Side-chain changes in a minibinder against a DsrE/DsrF family protein

The target is an intracellular sulfur oxidation protein of the DsrE/DsrF family, or possibly one domain of it. Its binding site combines a hydrophobic patch on a helix with neighboring polar and positively charged side chains.

Target sequence: MNQNNRPLVLKVILHAPTATALERARNNAANLRRGAPDADVRIVVNAQAVAAALDTAHGELDSITWVCPNTLARTKRENREPLQVLSGPAVLEIALMQQAGWTYIRA

Starting minibinder, 71 residues: SVAIFYAIDKLFEDLLRVENGDAATRREARQEIRDVMRDARRAGPNTVRRQLAWFEPEEQAFILDIFRSGR

Folding the sequences together gives this model.
């Protein structure tokens, strides 16, 4: 394999720390999936956006939405399927994903 | 070091608590922000810049105002 010419799969993190940012992230995710259907898109929420994601379901995008476990614990909220729970604090997980080649966009 | 990422995550949480908390919670969150920023300054100006880069300009200004007011 010629590593200089290998096509790259677009991998995008849409980070939302607020309820308003979650609304934008959902719109951006839908647009990205339509315009780049091979892209791997993940919405990552922390802080205020965790409660927003729990309170307002999105039928298409909840399965690619990842919530911060620290925020769940602090706010005494339980996750709701099909929302995914990150392995650790959202900012650490975002940084690890960036090291793995994900593009970071704060929504 | 991973410590910076935990500090950034804490700053995101504390901004929410300052905005939405009762008086005691807001006071605690402001003090935690000051403590995080003090530790970052002690680590160096690059650490402060790297932490603040995660935040919008208005959030940065708010964090810095809290830090300055705490001496």
């Amino acid at each position: 394999m010629n590593q200089n010419n290998r096509p790259l799969v677009l991998k995008v993190i849409l980070h939302a720390p607020t309820a308003t940012a979650l609304e934008r992230a959902r719109n951006n995710a839908a647009n990205l999936r339509r315009g780049a259907p091979d892209a791997d898109v993940r919405i990552v929420v922390n802080a205020q956006a965790v409660a927003a994601a729990l309170d307002t379901a999105h039928g298409e995008l909840d399965s690619i939405t990842w919530v911060c476990p620290n925020t769940l614990a602090r706010t005494k909220r339980e996750n709701r399927e099909p929302l995914q729970v990150l392995s650790g604090p959202a900012v650490l997980e975002i940084a690890l994903m960036q090291q793995a080649g994900w593009t970071y966009i704060r929504a | 070091s991973v410590a910076i990422f935990y500090a950034i995550d804490k700053l995101f949480e504390d901004l929410l608590r300052v905005e939405n908390g009762d008086a005691a919670t807001r006071r605690e969150a402001r003090q935690e922000i000051r403590d995080v920023m003090r530790d970052a300054r002690r680590a160096g100006p690059n650490t402060v810049r790297r932490q603040l880069a995660w935040f919008e300009p208005e959030e940065q200004a708010f964090i810095l105002d809290i830090f300055r007011s705490g001496r």

On the target, the patch comprises Val91, Leu92, Ile94 and Ala95, with Pro89 in the preceding loop. The site also takes in His15, Tyr104 and Arg106 on strands, Pro17, Asn46 and Ala47 in loops, and Gln48, Asn70, Thr71, Arg74 and Thr75 on helices. The starting binder met this surface mainly with its first helix, joined by its own Trp54 and Glu59.

All structures and effects described here came from comparing computer predictions of the interface, and none was measured. Each candidate was compared with the baseline, meaning the best design up to that point.

1. Changing Phe12 to Leu, in the binder's first helix, made predicted binding weaker. The phenyl ring had rested against target His15, Pro17, Val91 and Arg106, whereas the leucine variant could not be placed with confidence. Leucine is also hydrophobic, but it probably lacked the broad, flat face that suited this spot.

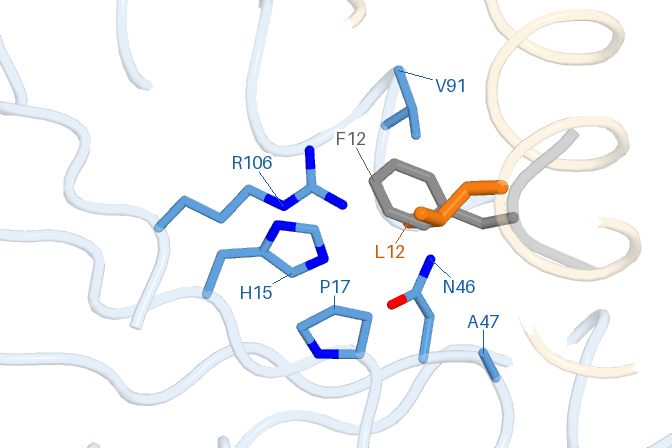
Binder Phe12 to Leu near target His15, Pro17, Val91 and Arg106, with the old side chain gray, the new one orange and target residues blue. The close-ups each come from a single predicted structure, whose polar contacts are dashed; the text counts only contacts that most of the models share.

2. With Leu16 changed to Met, one turn further along that helix, computed binding went up sharply. Leucine had touched target Ala47 and Gln48; methionine touched only Gln48, while binder Asp9 gained a hydrogen bond to the backbone of target Ala90. The local contacts do not explain so large a gain, though a flexible, unbranched chain may have let the helix settle better. This candidate became the baseline.

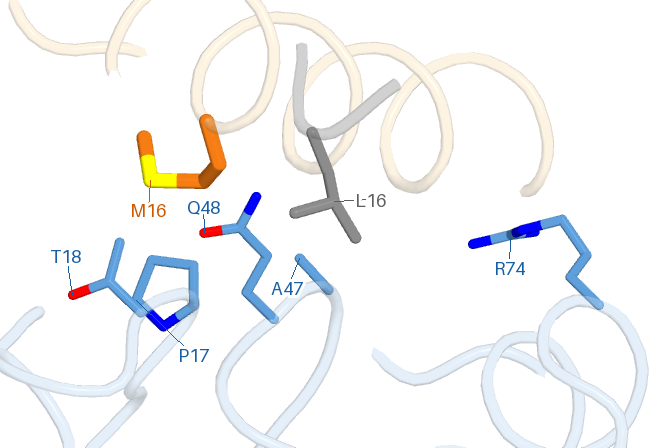
Binder Leu16 to Met beside target Pro17, Ala47 and Gln48.

3. The next candidate combined Lys10 to Gln, Phe12 to Arg and Phe55 to Ile, and was strongly disfavored by the calculation. In the baseline, binder Lys10 had no lasting target contact, Phe12 lay against target His15, Pro17 and Val91, and binder Phe55 grazed target Arg106. No reliable binding mode emerged. Arginine would seem ill suited to the ring's largely nonpolar surroundings, but its effect was not isolated.

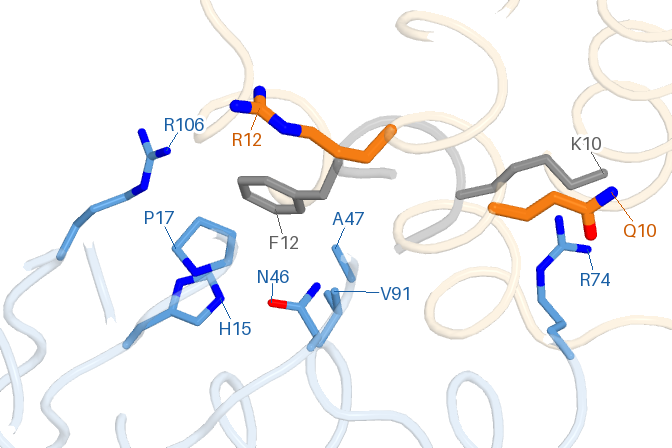
Binder Phe12 to Arg and Lys10 to Gln, with target His15, Pro17, Arg74, Val91 and Arg106.

4. Tyr6 to Ser, Asp9 to Glu and Glu13 to Asp, all in the first helix, together gave a poorer predicted binder. Serine lost the tyrosine's contact with target Pro89. Binder Glu9 kept the hydrogen bonds to the backbone of target Ala90 and Val91, added one to Asn46 and reached Pro89. Binder Asp13, like the glutamate, bonded to target Thr71 and leaned on Arg74. Losing the ring may have outweighed the added contacts, although the changes were not separated.

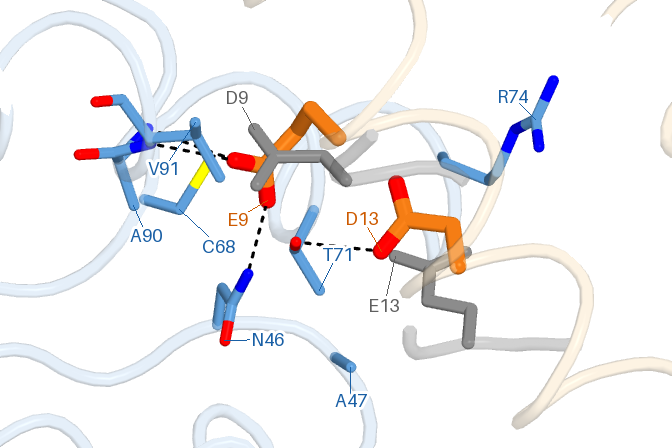
Binder Asp9 to Glu and Glu13 to Asp among target Asn46, Thr71, Arg74, Ala90 and Val91.

5. When Phe55, in a binder loop, was changed to Ile alone, computed binding fell steeply. The ring had only brushed target Arg106, yet without it the binder's position became uncertain. So light a contact does not explain the loss; the ring may instead have supported the binder's fold or the neighboring Trp54. This change could by itself have accounted for the outcome of candidate 3.

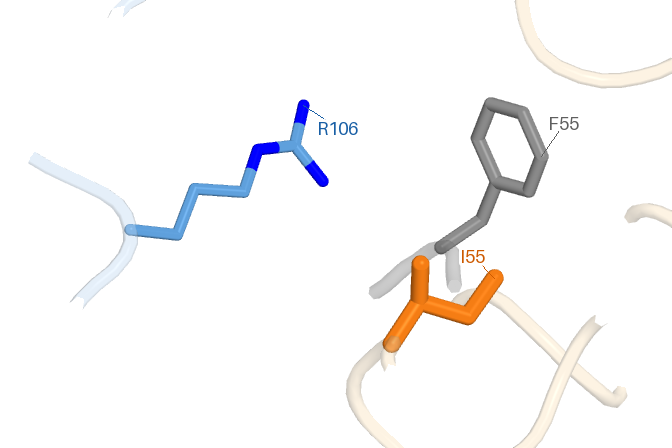
Binder Phe55 to Ile near target Arg106, with the variant overlaid on the earlier design's pose.

6. Changing Met16 to Tyr made predicted binding much weaker. Methionine had lain against target Gln48, and the tyrosine variant had no dependable placement. A rigid, bulky ring was probably harder to accommodate there than a pliable chain.

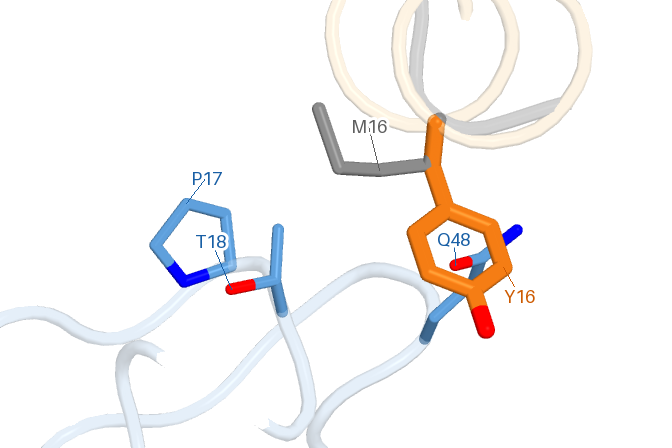
Binder Met16 to Tyr, superimposed on the earlier pose, beside target Pro17, Thr18 and Gln48.

7. Phe12 to Leu, now made on the baseline carrying Met16, was heavily disfavored by the calculation. The ring's contacts with target His15, Pro17 and Val91 again gave way to an uncertain complex. Methionine at binder position 16 apparently did not make the aromatic ring dispensable.

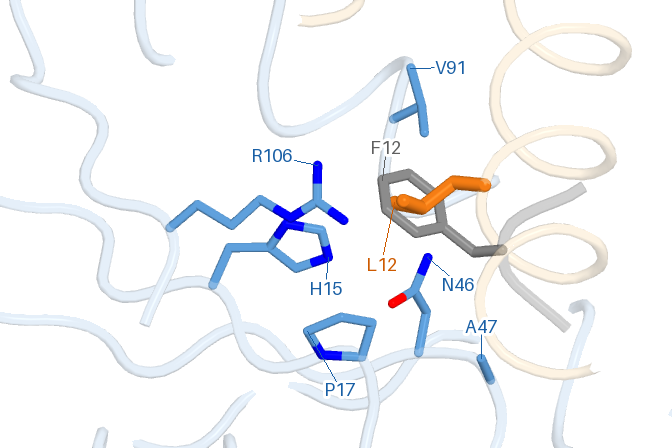
Binder Phe12 to Leu amid target His15, Pro17, Ala47 and Val91.

8. Computed binding dropped a long way when Phe12 was changed to Lys. No trustworthy arrangement replaced the one in which the ring met target His15, Pro17 and Val91. Burying a charge is costly, and nearby target Arg106 may have made a positive one especially unwelcome.

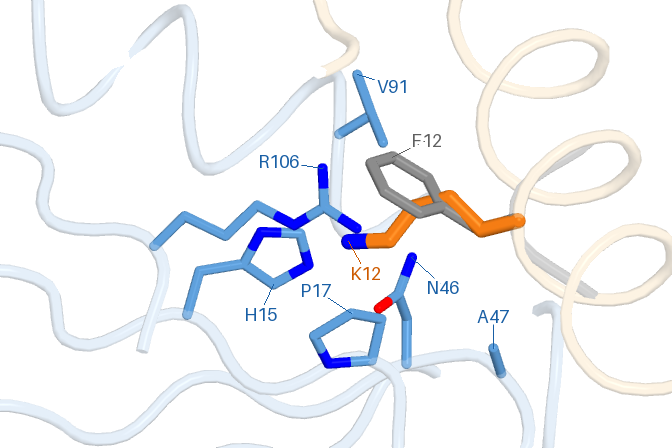
Binder Phe12 to Lys, laid over the earlier pose, with target His15, Pro17, Val91 and Arg106.

9. Trp54 to Gln, in the binder's third helix, produced a far poorer predicted binder. The indole had covered target Val91 and Ile94, and the variant could not be positioned reliably. Glutamine can donate a hydrogen bond as tryptophan does, but it likely offered too little nonpolar surface for this patch.

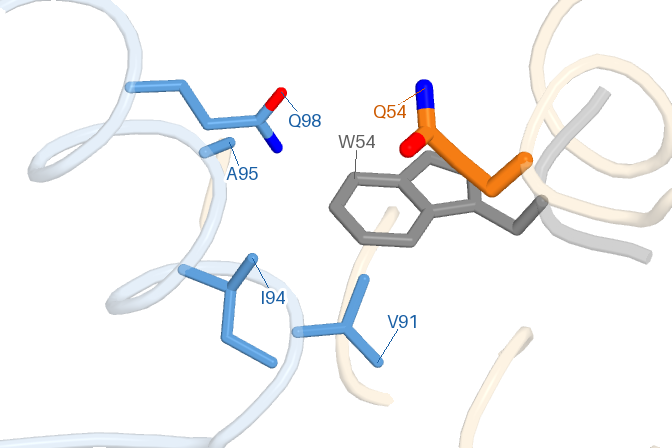
Binder Trp54 to Gln, overlaid on the earlier pose, facing target Val91, Ile94, Ala95 and Gln98.

10. With Trp54 changed to Leu, predicted binding was also much weaker. The prediction gave no clear placement in which leucine took over the contacts with target Val91 and Ile94. Taken with the glutamine result, this suggested that the site needed the indole's size and shape as well as its hydrophobicity.

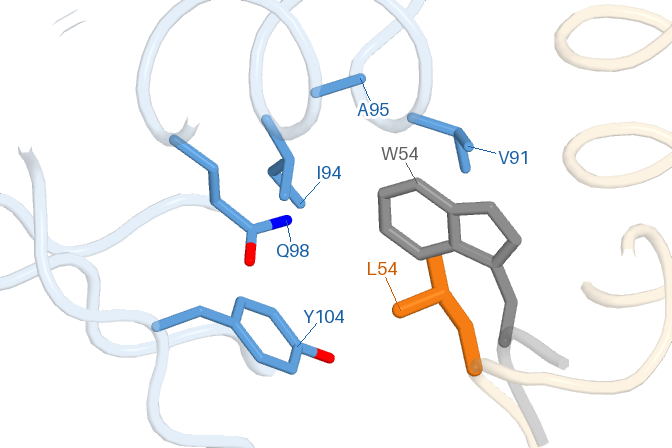
Binder Trp54 to Leu next to target Val91, Ile94 and Tyr104.

11. Phe12 to Trp was disfavored by the calculation. The larger ring kept target His15 and Pro17 and reached Arg106, but it left Val91, and binder Asp9 lost its hydrogen bonds to the backbone of target Ala90 and Val91. An aromatic side chain thus preserved a defined complex, though the extra bulk may have nudged the helix out of place.

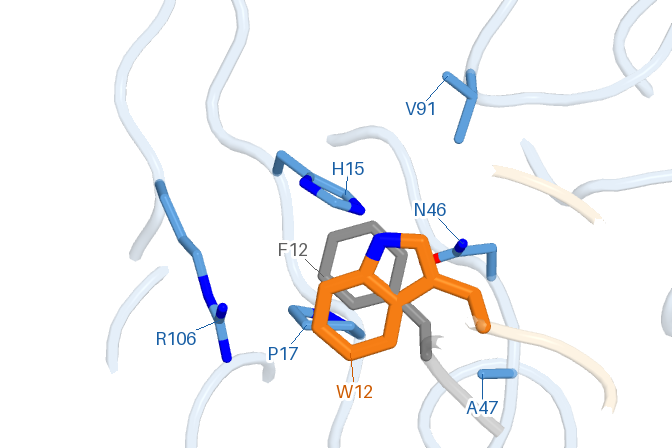
Binder Phe12 to Trp among target His15, Pro17, Val91 and Arg106.

12. Glu13 to Thr, Met16 to Asn and Glu59 to Trp together sent computed binding far down. Binder Glu13 had hydrogen-bonded to target Thr71 and touched Arg74, binder Met16 had met target Gln48, and Glu59, in the binder's fourth helix, had formed a salt bridge with target Arg106. The new complex was poorly defined. Removing acids that faced arginines plausibly hurt, but no single change could be blamed.

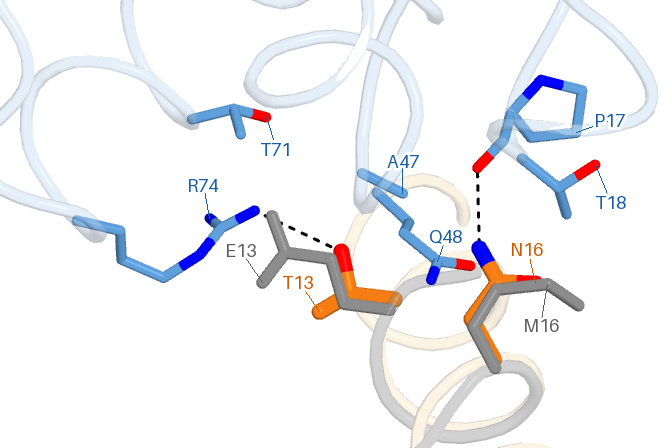
Binder Glu13 to Thr and Met16 to Asn near target Ala47, Gln48, Thr71 and Arg74.

13. A candidate with Val2 to Ser, Tyr6 to Phe and Asp9 to Tyr was a much poorer predicted binder. The valine had touched target Leu92, the original tyrosine had touched target Pro89, and the aspartate had bonded to the target backbone at Ala90 and Val91. No convincing placement remained. A large ring may not have fitted where the small acid approached the backbone, although the other changes could have contributed.

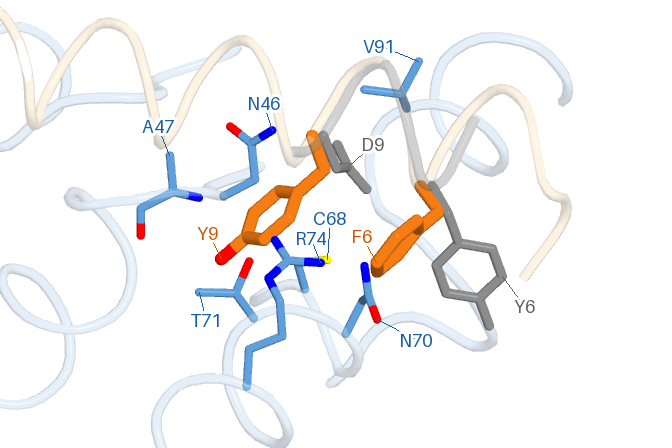
Binder Asp9 to Tyr and Tyr6 to Phe, set onto the earlier pose, with target Asn46, Cys68, Asn70, Arg74 and Val91.

14. Changing Phe5 to Tyr, in the first helix, made predicted binding stronger. Both rings lay against target Val91, Leu92 and Ala95, so the contacts do not explain the gain. The hydroxyl may have suited a partly exposed edge of the patch. Tyr5 joined Met16 in the baseline.

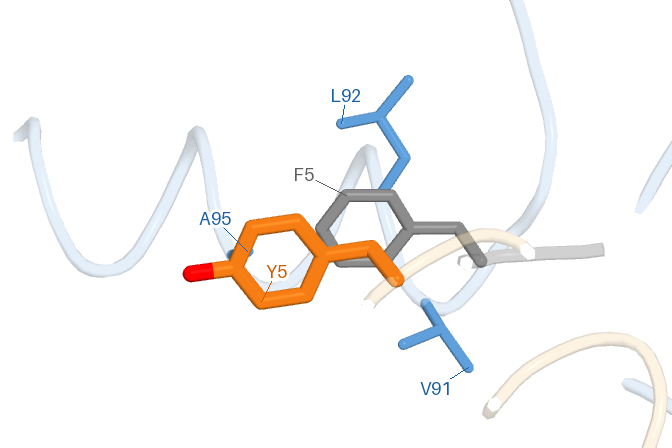
Binder Phe5 to Tyr against target Val91, Leu92 and Ala95.

15. The combination of Tyr5 to Ile, Tyr6 to Ile and Glu59 to Trp was strongly disfavored by the calculation. Binder Ile5 still met target Val91, Leu92 and Ala95, but binder Ile6 let go of target Pro89 and Leu92. The new tryptophan gave up the salt bridge to target Arg106 and merely grazed Thr18 and Gln48. Elsewhere, binder Val2 lost target Leu92, and binder Asp9 lost target Pro89 and its bond to the Ala90 backbone. A new hydrogen bond from binder Glu19 to target Gln48 and a salt bridge from binder Glu56 to target Arg24 did not compensate, and suggested that the binder had shifted.

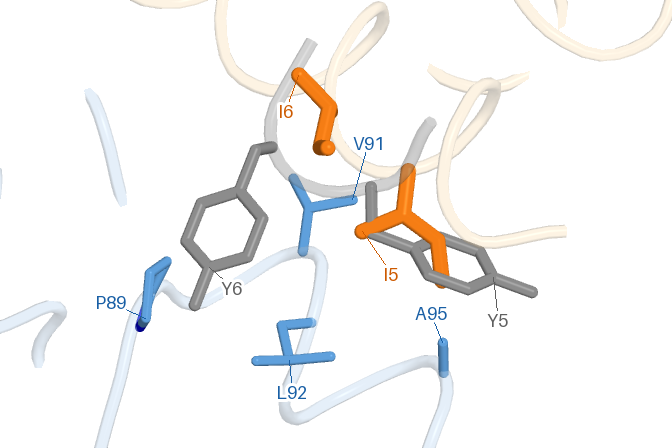
Binder Tyr5 to Ile and Tyr6 to Ile beside target Pro89, Val91, Leu92 and Ala95.

16. When Met16 to Tyr was made on the baseline carrying Tyr5, computed binding went down. Here methionine had reached target Ala47, Gln48 and Thr75, whereas tyrosine kept only Gln48. This again fitted the idea that a flexible chain followed the surface better than a ring.

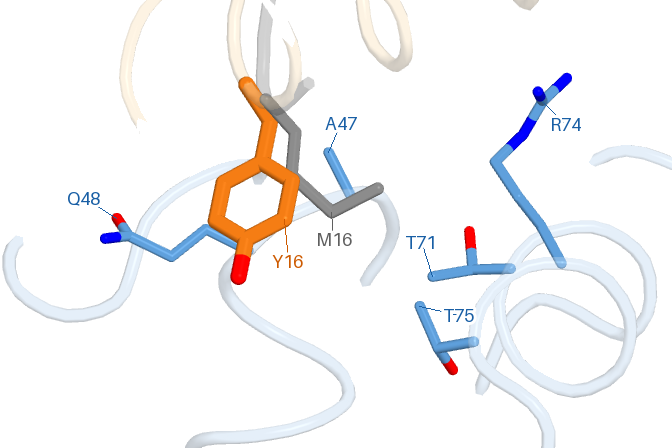
Binder Met16 to Tyr with target Ala47, Gln48, Thr71 and Thr75.

17. Ile8 to Phe, in the first helix, left predicted binding far weaker. Isoleucine had sat against target Val91, and the variant's binding mode was unresolved. Because other binder side chains crowded around the same valine, there may have been no room for another ring.

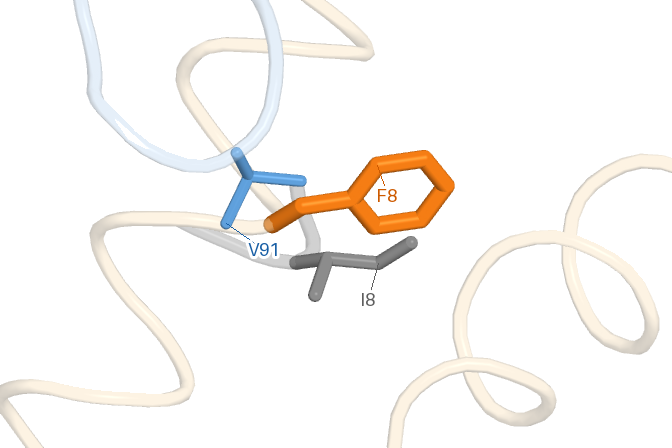
Binder Ile8 to Phe next to target Val91.

18. Changing Glu13 to Tyr yielded a far poorer predicted binder. Glutamate had touched and hydrogen-bonded to target Thr71, while the tyrosine variant found no credible position. A bulky, neutral ring probably suited this polar spot near target Arg74 less well than an acid.

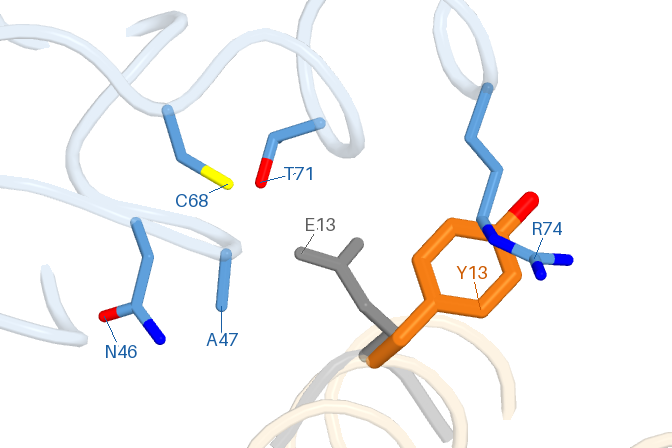
Binder Glu13 to Tyr, superimposed on the earlier pose, near target Ala47, Thr71 and Arg74.

19. With Glu13 to Asp, Asp14 to Gly and Asn20 to Thr, all in the first helix, computed binding went up. Binder Asp13 kept the hydrogen bond to target Thr71, added one to the Ala47 backbone and formed a salt bridge with Arg74. Binder position 14 had no persistent contact before or after, and position 20 lost a faint one with target Gln48. Binder Asp9 traded its bond to the target Ala90 backbone for a salt bridge with Arg74, and binder Arg17 no longer pressed against that like-charged residue. Better charge pairing was a plausible cause, but Asp13 could not take sole credit, since it was never tried alone and had also appeared in the disfavored candidate 4. All three changes were kept.

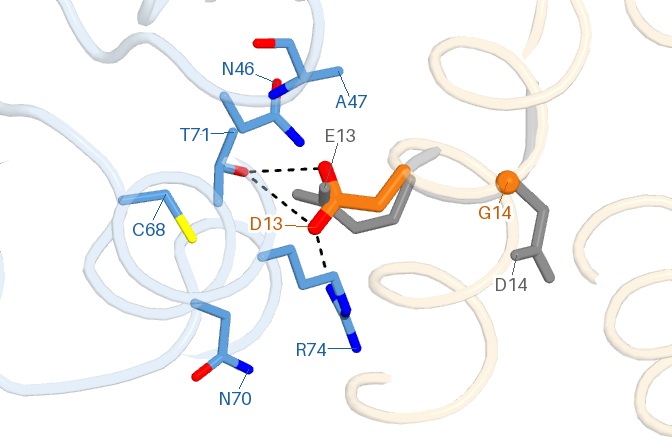
Binder Glu13 to Asp and Asp14 to Gly, with target Ala47, Asn70, Thr71 and Arg74.

Candidate 19 was the best design overall, with far stronger predicted binding than the start. It carried Phe5 to Tyr, Glu13 to Asp, Asp14 to Gly, Leu16 to Met and Asn20 to Thr.

Final sequence: SVAIYYAIDKLFDGLMRVETGDAATRREARQEIRDVMRDARRAGPNTVRRQLAWFEPEEQAFILDIFRSGR

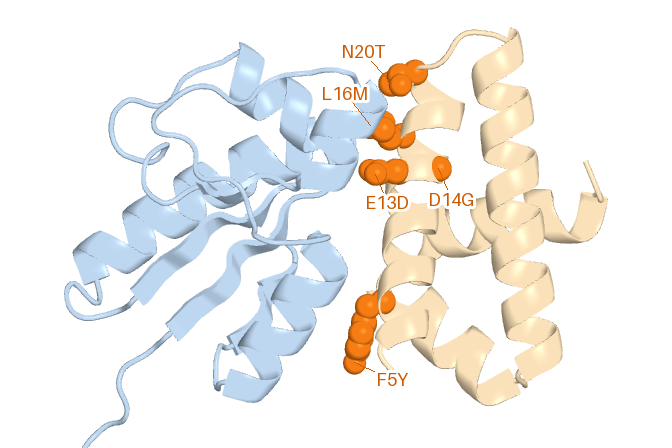
The whole final complex, with the target pale blue, the binder pale orange and side chains that differ from the start as orange spheres.

Against this target, the predictions favored a binder that surrounded target Val91 with closely fitted hydrophobic side chains: Tyr at binder position 5, Ile at 8, Phe at 12 and Trp at 54. Binder Val2 and Tyr6 extended this cover over target Leu92 and Pro89, though they were only varied in combinations. At binder position 16, flexible Met was preferred to Leu or Tyr, and Phe55 mattered despite scant target contact.

On the polar side, the favored design set short acids at binder positions 9 and 13 against target Asn70, Thr71 and Arg74, and binder Glu59 against target Arg106, although most of that evidence came from combined changes. The predictions argued against aliphatic, positively charged or larger replacements for binder Phe12, smaller residues at 54, isoleucine at 55, and aromatic rings at 8, 13 or 16.